The target is glucose 1-dehydrogenase from Actinomycetota.

Target sequence: MDQFDLSGHVSVVTGGNRGIGLGIARGLAKAGARVAIWSRAVDRNEAAVAEIEALGGEALAVTCDVADEASVIAAMEQTMAAFGHVDSLFANAGTSGMGKFPADFDLDEWHRVMDVNLTGVFLTTRIVADHLVERGEGGSIVLTGSVVARLALPLAPHYTASKGAVLSLGRSLANRLGRRGIRVNVLSPGWVETEMAEGVIADERSASYFMSRIPLRRWGAAEDFEGPAVFLASDASRYMTGAELVIDGGISSS

Starting minibinder: NPEIDELHATIHELMAIAQDGFGDLDDSEESKEAHKEFVKEILKMIHETLDQIEELEEEEEEQ

Predicted starting complex, target first:
Amino acid sequence: MDQFDLSGHVSVVTGGNRGIGLGIARGLAKAGARVAIWSRAVDRNEAAVAEIEALGGEALAVTCDVADEASVIAAMEQTMAAFGHVDSLFANAGTSGMGKFPADFDLDEWHRVMDVNLTGVFLTTRIVADHLVERGEGGSIVLTGSVVARLALPLAPHYTASKGAVLSLGRSLANRLGRRGIRVNVLSPGWVETEMAEGVIADERSASYFMSRIPLRRWGAAEDFEGPAVFLASDASRYMTGAELVIDGGISSS
Amino acid sequence: NPEIDELHATIHELMAIAQDGFGDLDDSEESKEAHKEFVKEILKMIHETLDQIEELEEEEEEQ
Repeated sequence: MDQFDLSGHVSVVTGGNRGIGLGIARGLAKAGARVAIWSRAVDRNEAAVAEIEALGGEALAVTCDVADEASVIAAMEQTMAAFGHVDSLFANAGTSGMGKFPADFDLDEWHRVMDVNLTGVFLTTRIVADHLVERGEGGSIVLTGSVVARLALPLAPHYTASKGAVLSLGRSLANRLGRRGIRVNVLSPGWVETEMAEGVIADERSASYFMSRIPLRRWGAAEDFEGPAVFLASDASRYMTGAELVIDGGISSS
Repeated sequence: NPEIDELHATIHELMAIAQDGFGDLDDSEESKEAHKEFVKEILKMIHETLDQIEELEEEEEEQ
């Protein structure tokens, strides 16, 4: 299993203080990586570090708004000061929203989602990729997609557009960075039990509906992303770039 | 039935919206309360959409 060993690696996880992002961070730490968590909520950042340290891992939490270039620059500086280099990025931070296009869907709502889900992915991938190129030792960049990137979603055209753009960006960056040994892949979750979705998950009628649709007959959990994160960050995936790894319990195939 | 298929897609959309929520903006009590109201509205839409699916399925069976 040497191909999965991340000892000596440093990984950045945006949105890594809860949900899927924390699952990614925990998996990387269990495999030996030091983890820098870039997220906004200070108290959750501290709790996430404590959780990783309880596993015997090493983590740094940095308050970061991925949509703010100065914030991203400061987060990279703090990460470099603490750990000295970066080997991989999980650009996982995201947000959602909805509106009734066209009458009840304003430009501010469009920007709010696009700024986090696309511009934030651009800013964080650019600063890490620049470091990886300069270091000259290759690396791994992972963008969080969604099974919705291929759905026609009438209430969230901005969210859908942002997740579709992430797929396209991933392929473009993989082609650009491949000669430098830098891989770029997309990790696409299905329906995952998160604090954000608790009300929908706890509702018997909605839960029954989703359980009838998910082939594995359960919600995903943050823990389901630990192994995929290690695979994508490690030498186990050394010939994988420009690809999408779908971890969704089968929902997109049903 | 394309109409029923679109209603199913809407339910999956509503789940995706709930799952990402407002993201990791902050942990203030105001943000937590806004998020709770957002998810309540999503759940109402899911139930309404399920109601519509059931009505259309009953109409098809009666034909």

All structures and binding outcomes here are computed predictions, not measurements.

Q: Is the mutant with D to N at binder position 27 and I to Q at 42 worth pursuing?

A: No, it is predicted to bind worse than the template, our best design so far, currently the starting sequence. N27 gains hydrogen bonds to target D43 and R44, but Q42 gives up isoleucine's packing against target M98. That nonpolar contact may matter more than the new bonds.

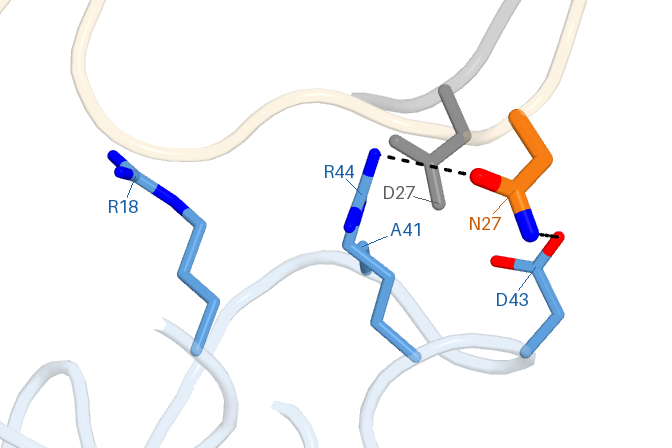
D to N at 27, with the old side chain gray, the new one orange, and target residues, including D43 and R44, blue. Each close-up shows one of several predicted models, with close polar atoms joined by dashes; only those that persist from model to model count as bonds in the text.

Q: Can I to W at position 11, E to F at 13 and D to V at 20 be regarded as beneficial?

A: No, predicted binding is far worse. The bulky W11 reaches target W191 and W219, and the binder shifts. F13 cannot keep glutamate's hydrogen bonds to the target backbone, and V20 loses the one to target Y159.

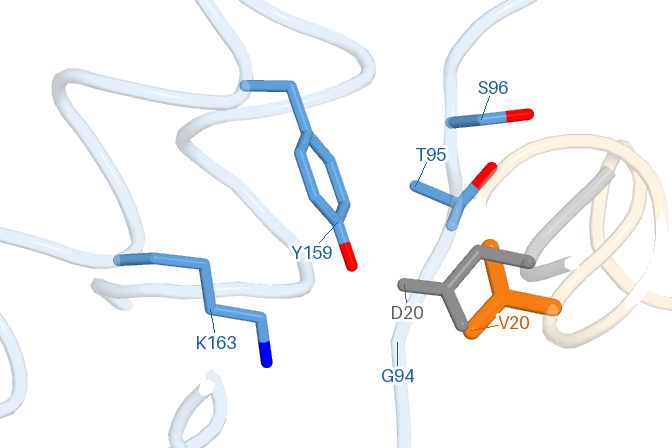
D to V at 20, with target T95, Y159 and K163.

Q: Do A to Q at position 16 and F to I at 22 tighten or loosen the complex?

A: Neither; modelled binding is about the same, so the template stays. Q16 trades alanine's contact with target W191 for packing on V148 and Y159 and a hydrogen bond to S146. I22 retains the backbone bond to target T95, which needs no particular side chain.

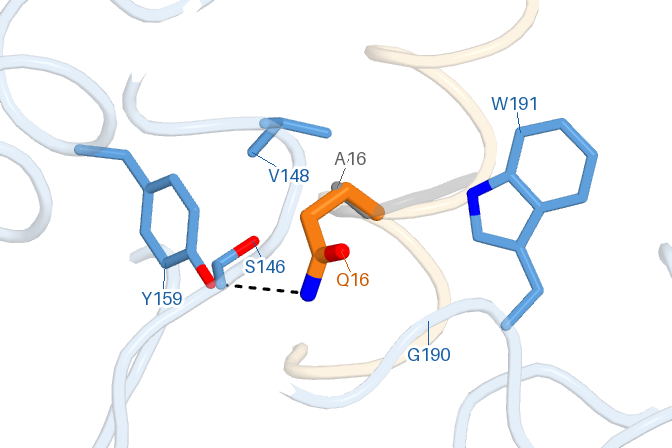
A to Q at 16, with target S146, V148, Y159 and W191.

Q: True or false: H to Y at position 8, H to D at 12 and D to N at 51 would boost affinity.

A: False; predicted affinity goes down. Y8 loses contact with target R213, and D12 with target F210 and I251. N51 reduces a salt bridge with target R205 to a hydrogen bond. Any of these could contribute.

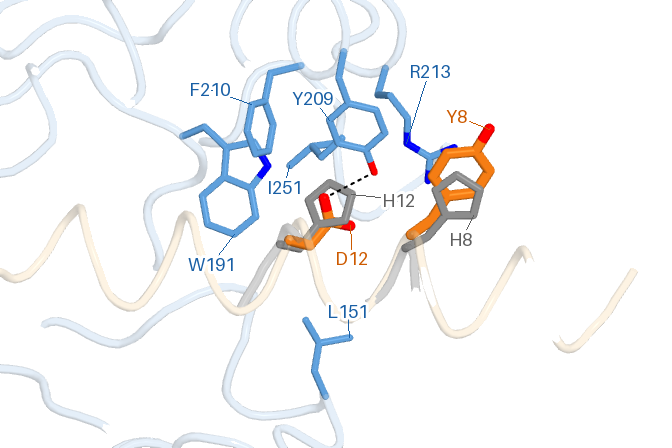
H to D at 12 and H to Y at 8, with target W191, Y209 and R213.

Q: Are H to D at position 8 and D to R at 20 a gain or a loss?

A: A loss, by prediction. D8 forms a salt bridge with target R213, but R20 drops the hydrogen bond to target Y159 and brings a positive charge beside target K163. Repulsion there is a plausible cause.

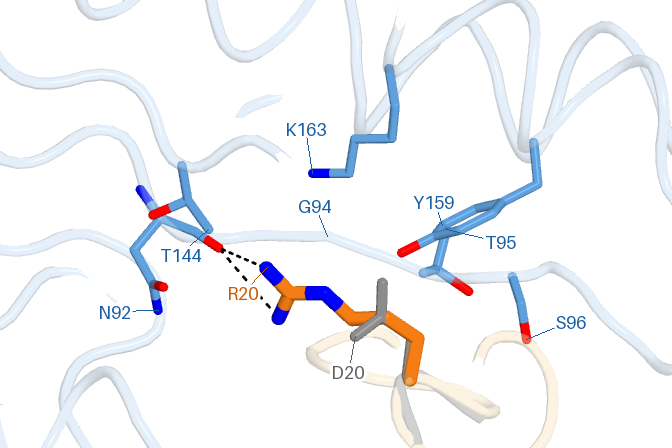
D to R at 20, with target N92, Y159 and K163.

Q: Is the mutant with G to E at position 23 and I to L at 42 worth pursuing?

A: No, it is expected to bind worse. E23 finds no lasting partner, and L42 rests on target M98 as isoleucine does, so the contacts leave the drop unexplained. The binder's loop may need glycine's flexibility.

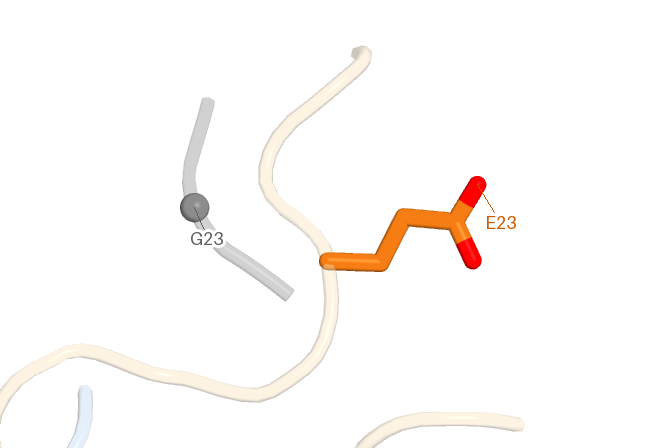
G to E at 23, with the old binder overlaid on the new pose.

Q: Can I to L at position 17 and D to E at 20 be regarded as beneficial?

A: Yes, predicted binding improves, and this mutant becomes the template. L17 keeps its contact with target A156 and adds packing on S96, M98 and Y159. E20 preserves the hydrogen bond to target Y159 and gains a salt bridge with K163, probably because glutamate reaches one carbon farther than aspartate. Either edit, or both, could be responsible.

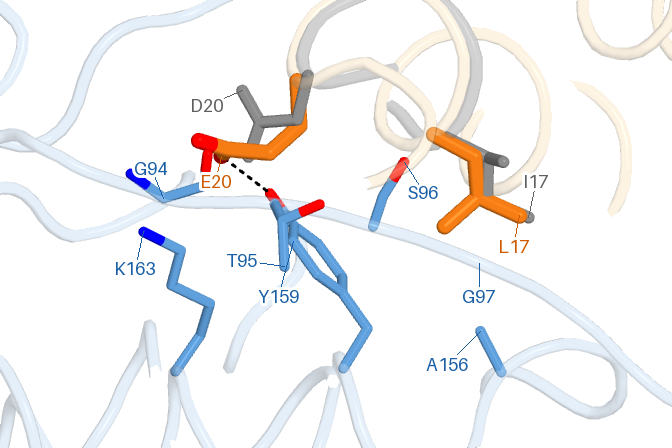
D to E at 20 and I to L at 17, with target S96, A156, Y159 and K163.

Q: Do L to K at position 17, E to I at 20 and H to E at 47 tighten or loosen the complex?

A: They loosen the modelled complex greatly. K17 loses leucine's packing against target M98, A156 and Y159, while I20 can bond with neither Y159 nor K163. E47 replaces a hydrogen bond to target D203 with two neighboring negative charges, which likely repel.

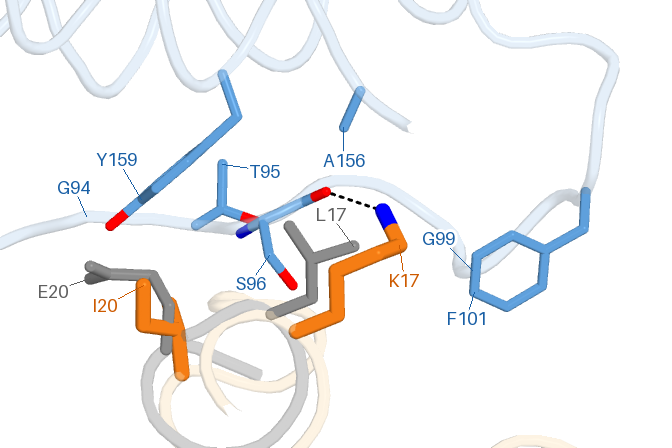
E to I at 20 and L to K at 17, with target S96, F101 and Y159.

Q: True or false: H to W at position 12, E to V at 13 and E to H at 20 would boost affinity.

A: False; computed affinity falls. H20 still hydrogen-bonds to target Y159 but lacks the salt bridge to K163. W12 loses the hydrogen bond to target W191, and V13 those to the backbone of target L155 and A156. Their new nonpolar contacts apparently fail to compensate.

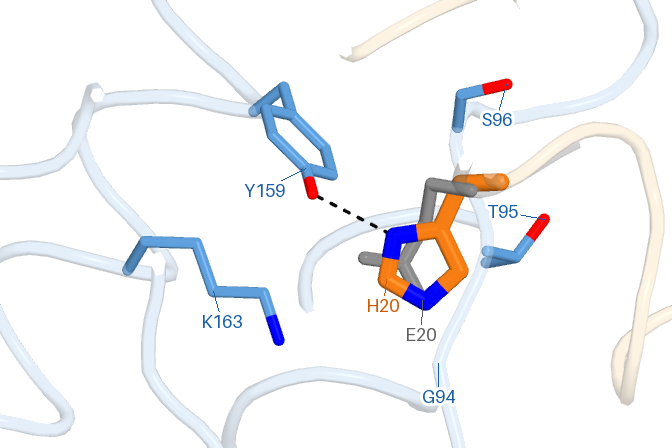
E to H at 20, with target Y159 and K163.

Q: Are L to Q at position 25 and L to D at 50 a gain or a loss?

A: Seemingly a loss, according to the model. Position 25 only grazes the target either way. D50 gains a salt bridge with target R205 but loses leucine's contact with target Y209, suggesting that covering this aromatic ring is worth more than another charge pair.

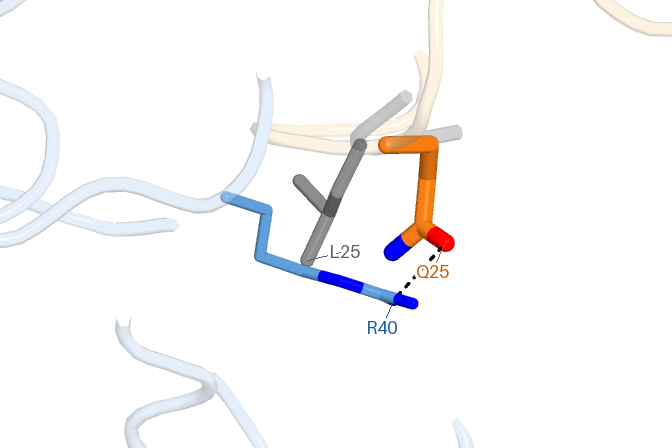
L to Q at 25, with target R40.

Q: Is the mutant with E to V at position 13 and T to S at 49 worth pursuing?

A: Not for binding; the prediction is about level, and the template stays. V13 exchanges glutamate's hydrogen bonds to the target backbone for packing on V148, L151 and T160, perhaps an even trade. Neither residue at 49 holds a contact. This hints that valine was not the main problem in the earlier mutant carrying it.

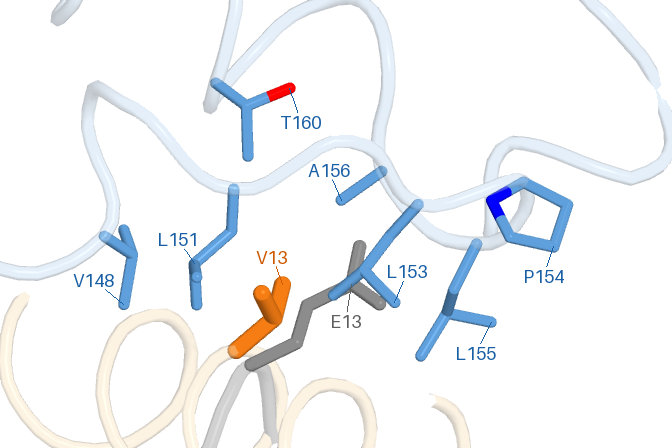
E to V at 13, with target V148, L151, L155 and T160.

Q: Can I to A at position 11, A to F at 16 and E to D at 20 be regarded as beneficial?

A: No, together they are predicted to be detrimental. F16 adds contacts with target V147, L153 and G190, but the small A11 no longer reaches target F210, and D20 loses the salt bridge to target K163. Binder H12 also loses its hydrogen bond to target W191, possibly displaced by the new ring.

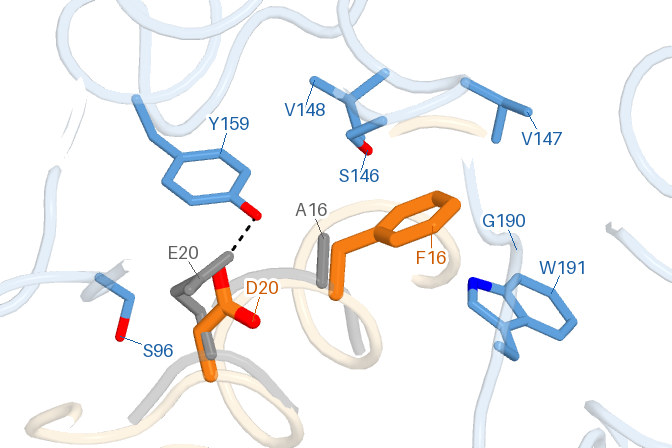
E to D at 20 and A to F at 16, with target V147, V148, Y159 and W191.

Q: Do I to L at position 11, A to H at 16 and F to Y at 38 tighten or loosen the complex?

A: They tighten the modelled complex, and all three join the template. L11 keeps the contacts with target Y209 and F210. H16 still sits against target V148 and W191 and adds a hydrogen bond to W191, though binder H12 now bonds to target R213 instead. Y38 retains the packing on target G97 and M98 and, with its added hydroxyl, bonds to S96 and the G97 backbone. Adding polar bonds while preserving packing may explain the gain, but no edit is isolated.

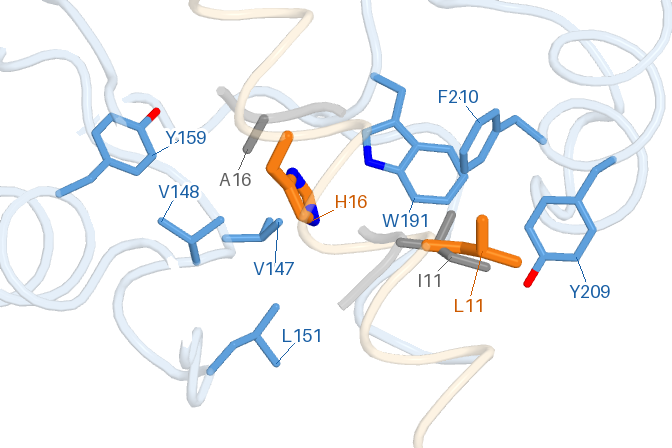
A to H at 16 and I to L at 11, with target V148, W191, Y209 and F210.

Q: True or false: L to I at position 11 and L to E at 50 would boost affinity.

A: False; predicted affinity drops sharply. I11 touches the same target residues as leucine and served in earlier templates, so suspicion falls on E50. Like aspartate, it pairs with target R205 but abandons Y209.

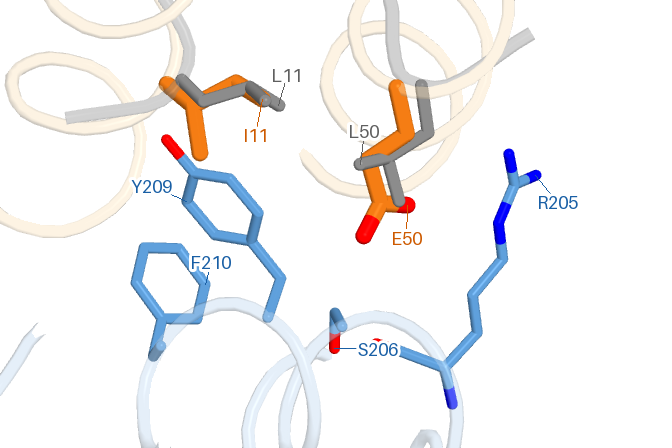
L to E at 50 and L to I at 11, with target R205, Y209 and F210.

Q: Are D to E at position 24, L to E at 25 and L to T at 43 a gain or a loss?

A: A predicted loss. E24 moves its packing from target S39 and R40 to A93 and V116. E25 loses contact with target M196, and T43 with target V200. Giving up two leucines on nonpolar surfaces is a likely cost.

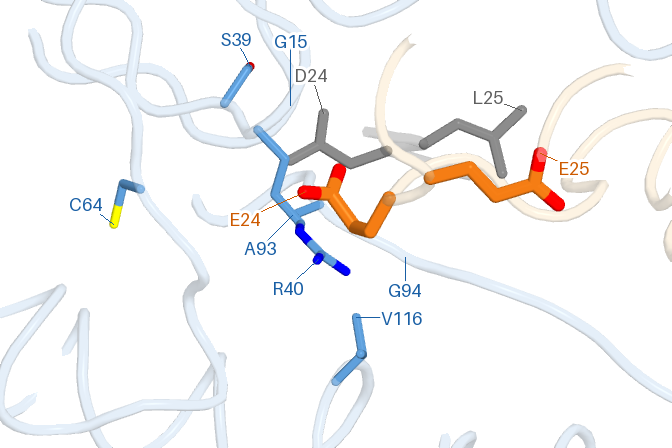
D to E at 24 and L to E at 25, with target S39, R40, A93 and V116.

The best design overall carries L11, H16, L17, E20 and Y38. It is predicted to bind far better than the start, with a confidently modelled interface.

Final sequence: NPEIDELHATLHELMHLAQEGFGDLDDSEESKEAHKEYVKEILKMIHETLDQIEELEEEEEEQ

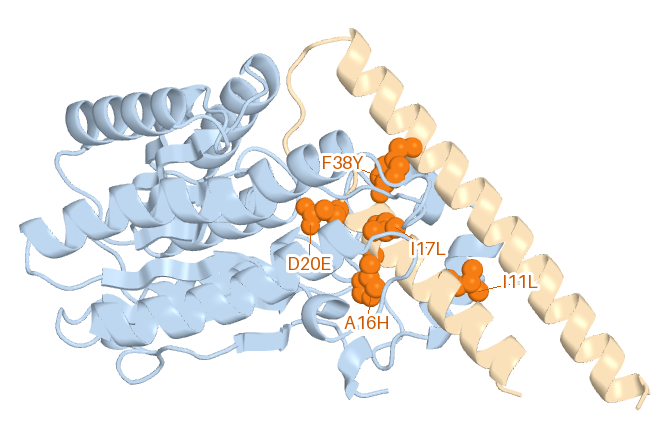
The final complex, with the target pale blue, the binder pale orange and side chains that differ from the start as orange spheres.

Because every mutant combines edits, this target's preferences at single positions are inferences. On the binder's first helix, the predictions favor glutamate at 20, long enough to engage both target Y159 and K163, and leucine at 17 against target M98, A156 and Y159. They also favor a medium-sized nonpolar residue at 11 for target Y209 and F210, and histidines at 12 and 16 beside target W191. Position 13 appears to tolerate either glutamate or valine.

On the second helix, the predictions favor tyrosine at 38, which both packs and hydrogen-bonds, isoleucine at 42 on target M98, and leucines at 43 and 50 on target V200 and Y209, respectively. They disfavor positive or uncharged residues at 20, an acid facing target D203, and replacing well-packed nonpolar side chains with polar ones, even when that buys a salt bridge.